A minibinder against a Flavobacterium RelE/ParE family toxin

The starting design is a helical minibinder of 63 residues that lies across the strands and a neighbouring loop of its target, a RelE/ParE family toxin from a Flavobacterium type II toxin-antitoxin system. All structures and effects described here are model predictions, untested by experiment.

Target sequence: MEVIWTEKAEKTYSKNYEYLVENWSLTIAEKFDEEVLKTIDIISKNPHLGLYNRDFDFSSILVVKQITLFYTVVGGKILLLLFHDNRQKEVKDLF

Starting design: MPFEISEEEFEKLFEKAKKFFDDEKIERKVKKLKKAAKKNPKKAKLMFLLFEIRVEYLEIKSQ

Predicted structure:
Amino acid sequence: MEVIWTEKAEKTYSKNYEYLVENWSLTIAEKFDEEVLKTIDIISKNPHLGLYNRDFDFSSILVVKQITLFYTVVGGKILLLLFHDNRQKEVKDLF
Amino acid sequence: MPFEISEEEFEKLFEKAKKFFDDEKIERKVKKLKKAAKKNPKKAKLMFLLFEIRVEYLEIKSQ
């Protein structure tokens, strides 16, 4: 399944990478990059693996313990919506 | 309870959404979002943002 990056997903991906460099280490930020690629490959093959919210038609999947990827399926393609920093507590309340 | 998203922002997003979703689907999302906003405003804000991102993508694709 084709994967499409929204502008917001690109921006939040970059912001989270920078956050990891500043607050953890370059090694951890590079691990985040690797986990992003693996996660996208996984959901491209099986988009139903994430936690699904039927009311708003989005799914979520952990990339690393600090960062959750939100996505949806639109027109037979995977649309990446947001890389969310889990320290912002809103994600826990979704589930 | 007050909804953290301004009424203007709310109206603007759901007017855009009418291009891609029928009125019944939009009405259900509005009701659910308002219910969520009363119970957990932070959750409602995130749900609004995720829907906004999808609508903005659909608008770009339709150009």

The binder's third helix sets L46, L49, L50, I53 and Y57 against a largely hydrophobic target surface that includes I4, F58, F70, L79, L81 and L82. From the second helix, K29, K32 and L33 gather around the target loop bearing D55 and F56. Each variant is built from, and compared with, the best design so far, called the working design.

L50K replaces a binder leucine that rests on target F58, F70, L81 and L82. Predicted affinity decreases sharply, and the starting design is retained. No reliable bound arrangement emerges, probably because a charge is costly to bury among these nonpolar side chains.

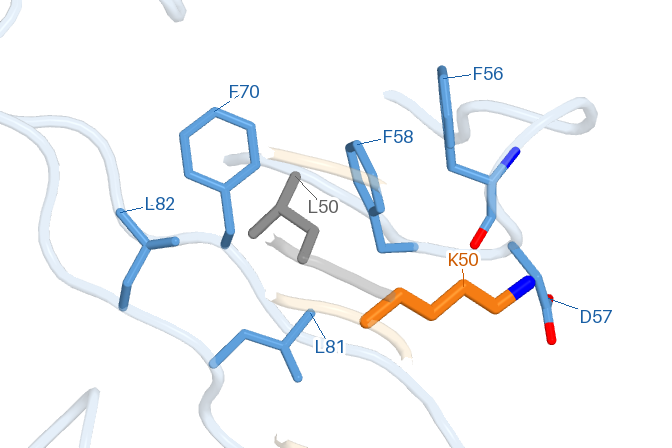
L50K near target F58, F70, L81 and L82, with the old side chain gray, the new one orange and target residues blue. In every panel, a dashed line is a polar contact in that particular model; the discussion ignores those that don't recur across predictions.

In K29A/R54Y, the binder gives up a lysine that touches target F56 and hydrogen-bonds to the D55 backbone, and an arginine that forms a salt bridge with target D57. The pair is predicted to improve binding and enters the working design. A29 still meets F56, while Y54 lies against target T72 and V74. The ring plausibly extends the nonpolar interface, although the two substitutions cannot be judged separately.

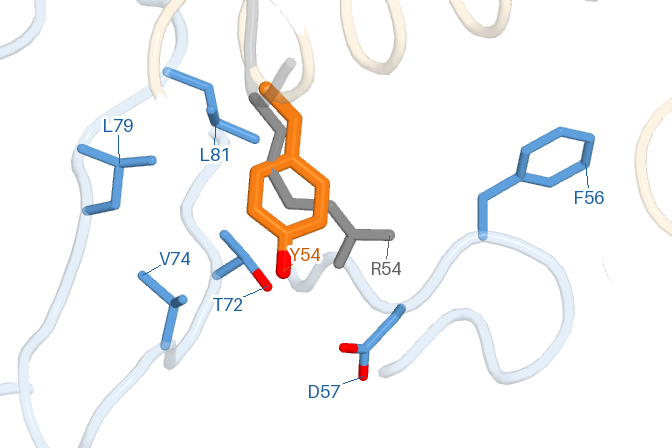
R54Y with target D57, T72 and V74.

N40D/L46T alters a binder asparagine that grazes target D93 and a leucine seated against target F70, H84 and L94. This is expected to hurt, and neither substitution is kept. D40 has no lasting contact, and T46 only brushes target L82 and H84. Lost leucine packing is a likely cause, though an acid near D93 may contribute.

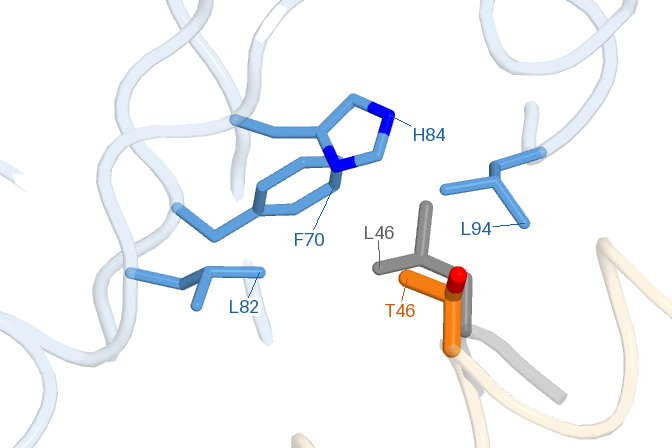
L46T with target F70, L82, H84 and L94.

L50T puts threonine in place of the binder leucine facing target F58, F70, L81 and L82. Predicted affinity increases greatly, and the variant becomes the working design. T50 still touches F58, F70 and L81. Binder M47 now reaches target F58 and F70, and Y54 gains target D57 while leaving V74; binder L49 loses target L82. A smaller, uncharged residue may let the helix settle differently without the burial penalty of lysine.

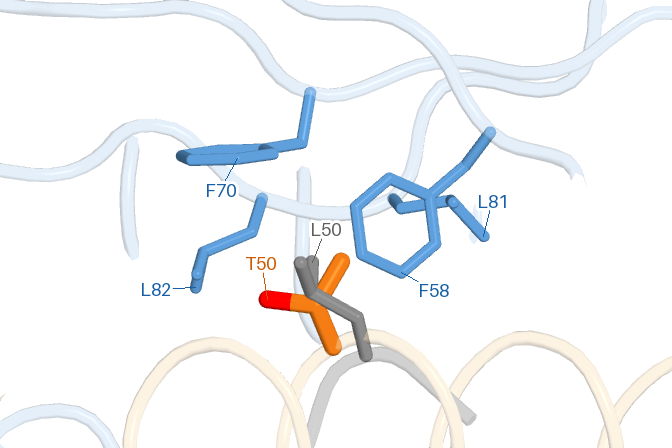
L50T with target F58, F70, L81 and L82.

A29Y/F51I changes two binder residues that both lean on target F56. The variant is predicted to impair binding and is set aside. Yet Y29 spreads over target D55, F56 and D57, hydrogen-bonding to D57 and the F56 backbone, and I51 still meets F56. Binder M47 loses target F70 and binder R28 switches its salt bridge from D55 to D57, so the added bonds may come at the expense of fit elsewhere.

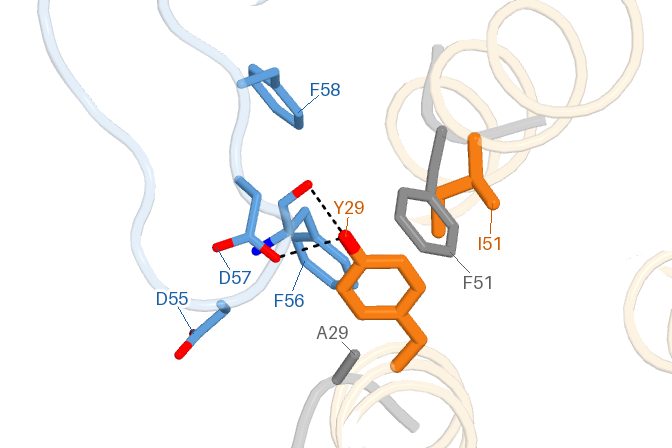
A29Y/F51I with target D55, F56, D57 and F58.

Binder M47 lies against target F56, F58 and F70, and F51 shares the F56 ring; M47S/F51Y replaces both. A large loss of affinity is predicted, so the working design stands. The binder can no longer be placed with confidence. Serine probably leaves a hydrophobic space unfilled, though the added tyrosine hydroxyl could also be at fault.

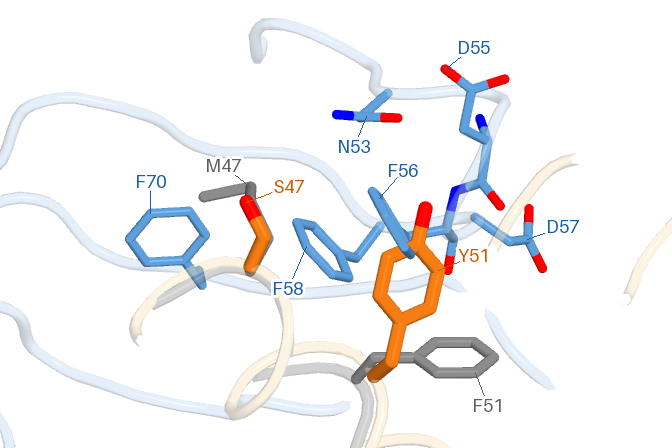
M47S/F51Y laid onto the earlier design's pose, with target F56, F58 and F70.

F21V/K25H exchanges a binder loop phenylalanine that touches target D57 and a lysine that hydrogen-bonds to the backbone of target R54. It is expected to hurt severely and is dropped. With no dependable model of the complex, the reason is uncertain, but both shorter side chains may fail to reach their partners.

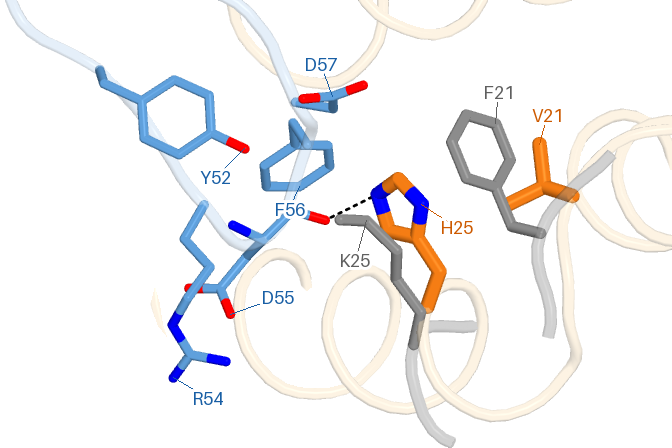
F21V/K25H with target R54, D55, F56 and D57.

I53L/Y57S acts on the binder's third helix, where I53 contacts target T6, K8, L81 and L82, and Y57 covers target I4 and L79. Predicted affinity falls steeply, and both old residues stay. L53 loses T6, while S57 only skims T6, L79 and L81. Removal of the aromatic cover is a plausible cause, alongside the altered branching at position 53. New contacts from binder Y54 and L58 to target V74 do not compensate.

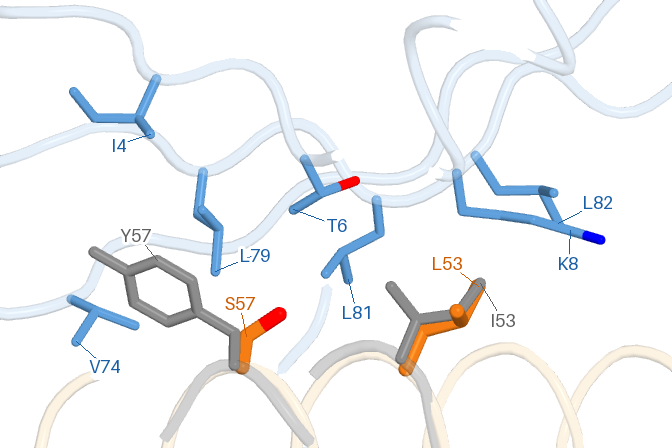
I53L/Y57S with target I4, T6, K8, L79, L81 and L82.

P2N/L33W replaces a binder proline with no stable target contact and a leucine touching target F56. The combination is predicted to impair binding and is not adopted. N2 remains free of the target and W33 still touches F56, so the contacts leave the result unexplained.

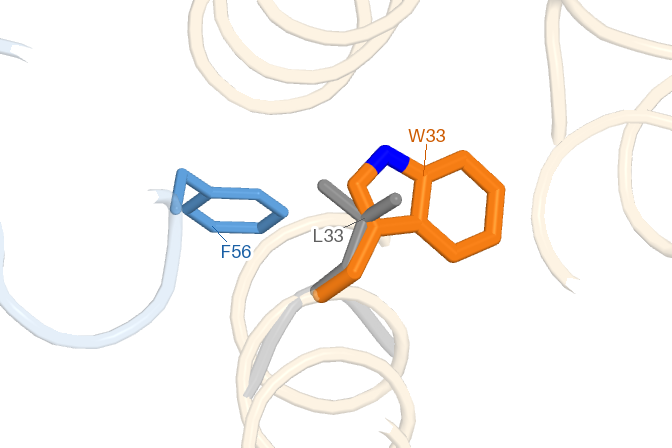
L33W with target F56.

A36I/K42E changes two binder residues, neither in steady contact with the target. This is expected to help, and both substitutions join the working design. I36 lightly touches target F56, while E42 finds no partner. Elsewhere, binder R28, K32 and Y54 gain packing against target D55, F56 and V74, respectively. The benefit may come indirectly through better seating, and it cannot be assigned to either substitution alone.

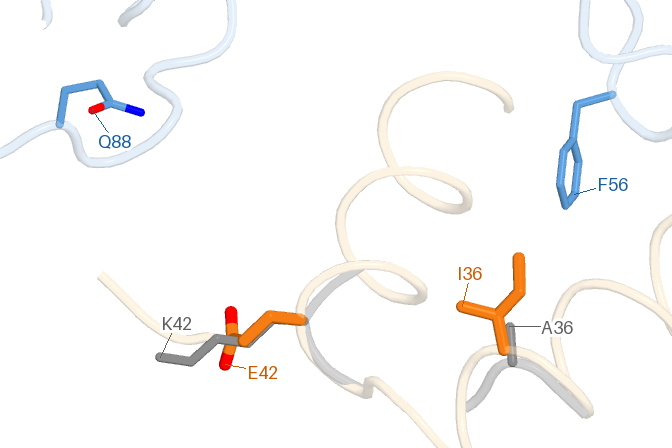
A36I/K42E with target F56 and Q88.

R28E/I53Q reverses the charge of a binder arginine that lies against target R54 and forms a salt bridge with D55. It also puts an amide in place of the isoleucine on target T6, K8, L81 and L82. Predicted affinity decreases, and the variant is discarded. E28 disengages and Q53 retains only K8, suggesting that glutamine suits the target's leucines poorly. The lost arginine may matter too, although binder K32 takes up a salt bridge with D55.

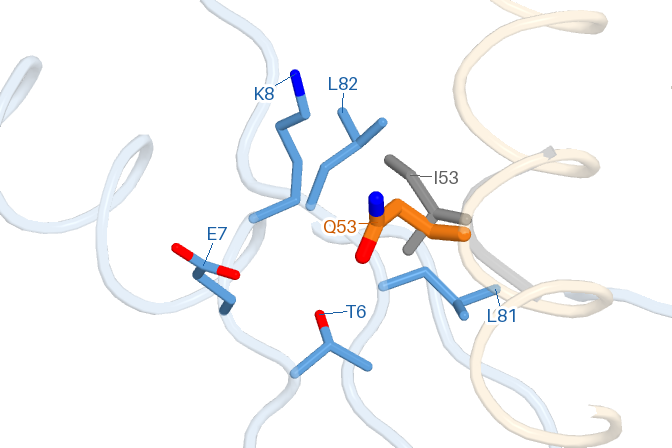
I53Q with target T6, K8, L81 and L82.

M1F replaces the binder's first residue, which has no persistent target contact. Predicted affinity is essentially unchanged, and methionine stays. The phenylalanine finds no partner either, consistent with a position outside the interface.

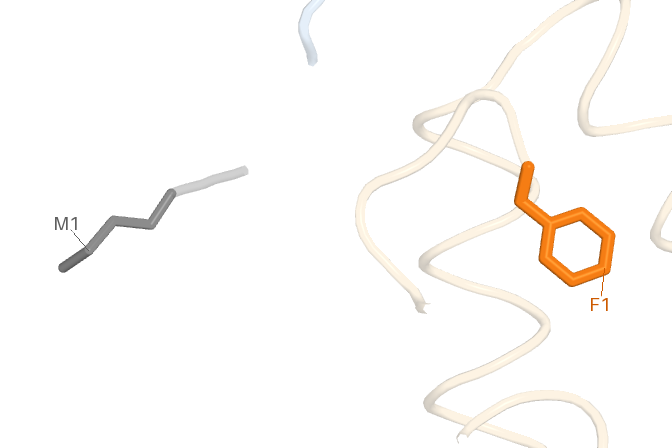
M1F, with the old binder laid onto the new pose and no target residue near enough to draw.

R28E/I53W again removes the binder arginine paired with target D55, now with tryptophan replacing the isoleucine on target T6, K8, L81 and L82. It is predicted to impair binding greatly and is not kept. No convincing complex is obtained. Since the same R28E costs less alongside glutamine, the bulky indole probably fits badly at position 53.

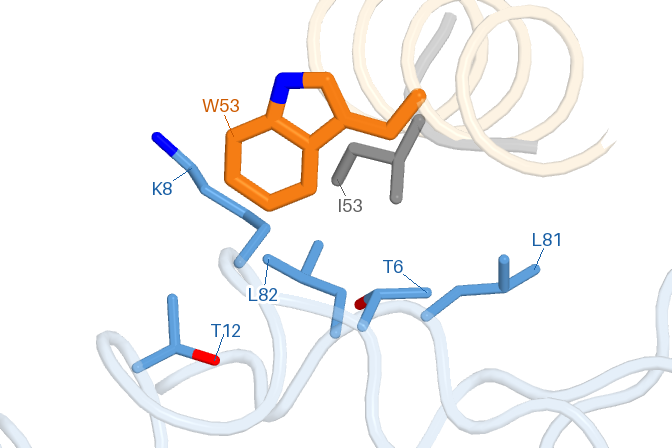
I53W laid onto the earlier design's pose, with target T6, K8, T12, L81 and L82.

R28A/I36L trims the binder arginine beside target R54 and D55 and reshapes the isoleucine that grazes target F56. The pair is expected neither to help nor to hurt, leaving the working design as it is. A28 has only a glancing contact with D55, and L36 has no steady partner. The salt bridge thus appears dispensable, perhaps because repulsion from target R54 offsets it.

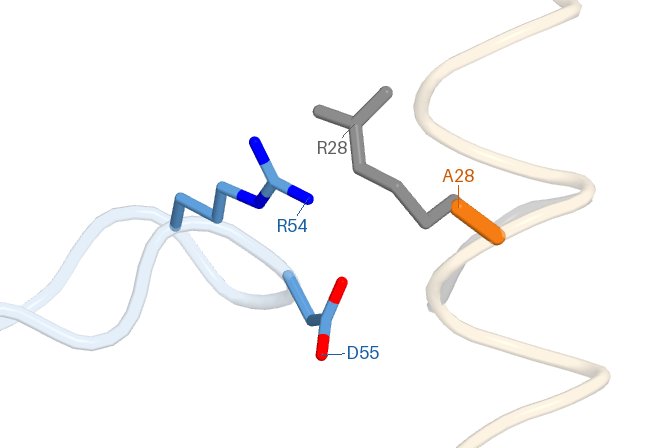
R28A with target R54 and D55.

K32E/I36L combines the same change at the edge of target F56 with a charge reversal at binder K32, which rests on target D55 and F56. Predicted binding stays about level, and the variant is not carried forward. L36 again sits clear, while E32 keeps both contacts despite the nearby negative charge of D55. Packing by the side chain's carbon stem may matter more here than its charge.

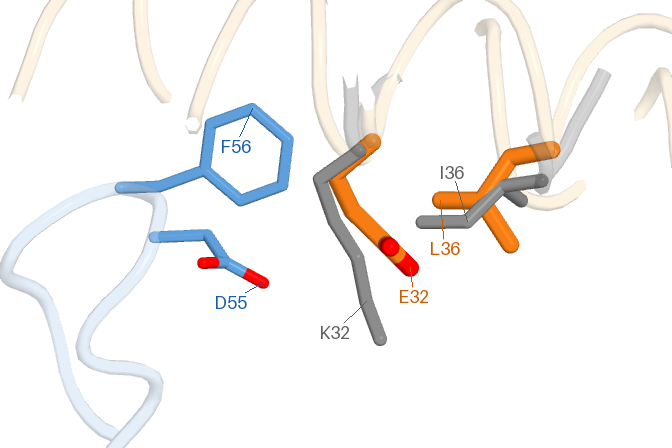
K32E/I36L with target D55 and F56.

M1D puts an acid in place of the binder's unengaged terminal methionine. No appreciable change in affinity is predicted, and the working design is retained. Aspartate also makes no lasting contact, which probably explains why it matters as little as phenylalanine.

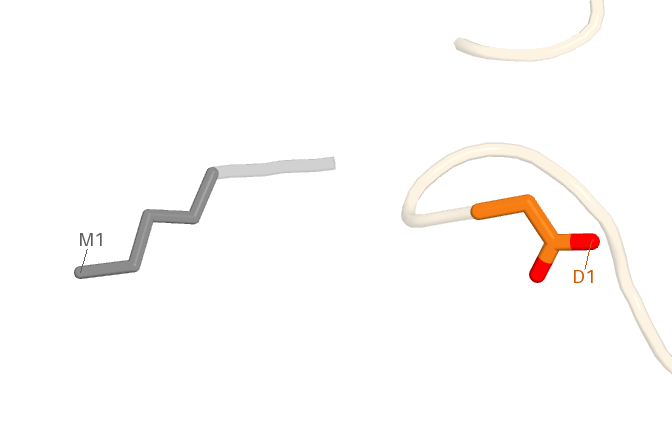
M1D, with the old binder laid onto the new pose and no target residue within drawing range.

K32Y/F51W introduces large aromatics at binder K32, which touches target D55 and F56, and at F51, which also meets F56. Predicted affinity decreases greatly, and neither is adopted. Y32 keeps only F56, whereas W51 contacts target F56 and F58 and hydrogen-bonds to the F56 backbone. As in A29Y/F51I, binder M47 loses target F70, suggesting that bulk around the loop disturbs packing on the strands.

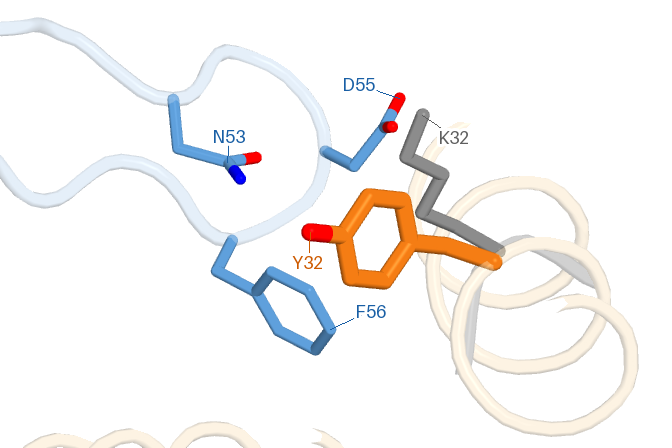
K32Y with target N53, D55 and F56.

The best design overall carries K29A/A36I/K42E/L50T/R54Y. Its interface is modelled with confidence, and it is predicted to bind far better than the starting design.

Final design: MPFEISEEEFEKLFEKAKKFFDDEKIERAVKKLKKIAKKNPEKAKLMFLTFEIYVEYLEIKSQ

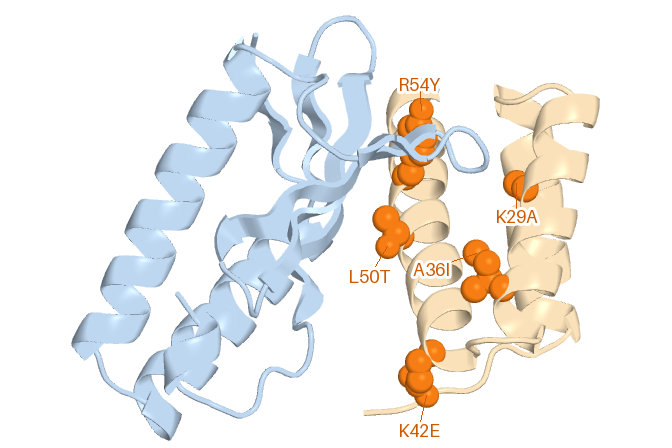
The whole final complex, with the target pale blue, the binder pale orange and side chains that differ from the start as orange spheres.

Against this target, the predictions favor a helix fitted closely to the hydrophobic strands. Binder position 50 does best with small, uncharged threonine over target F58, F70 and L81, flanked by the longer nonpolar L46 and M47. Binder I53 supplies a compact, branched side chain for target L81 and L82. Tyrosines complete the surface, with binder Y54 covering target T72, V74 and L81 and hydrogen-bonding to D57, and binder Y57 covering target I4 and L79. Around target F56, the favored binder set is A29, L33 and F51, with lysine or glutamate at 32. Apart from position 50, these preferences rest on paired substitutions.

The predictions argue against lysine at binder position 50, a polar or very bulky residue at 53, and additional large rings crowded around target F56, even when they bring hydrogen bonds. Variants that shorten binder L46, M47, Y57 or the F21 and K25 pair are also disfavored. The binder's first residue and the R28 salt bridge appear to matter little.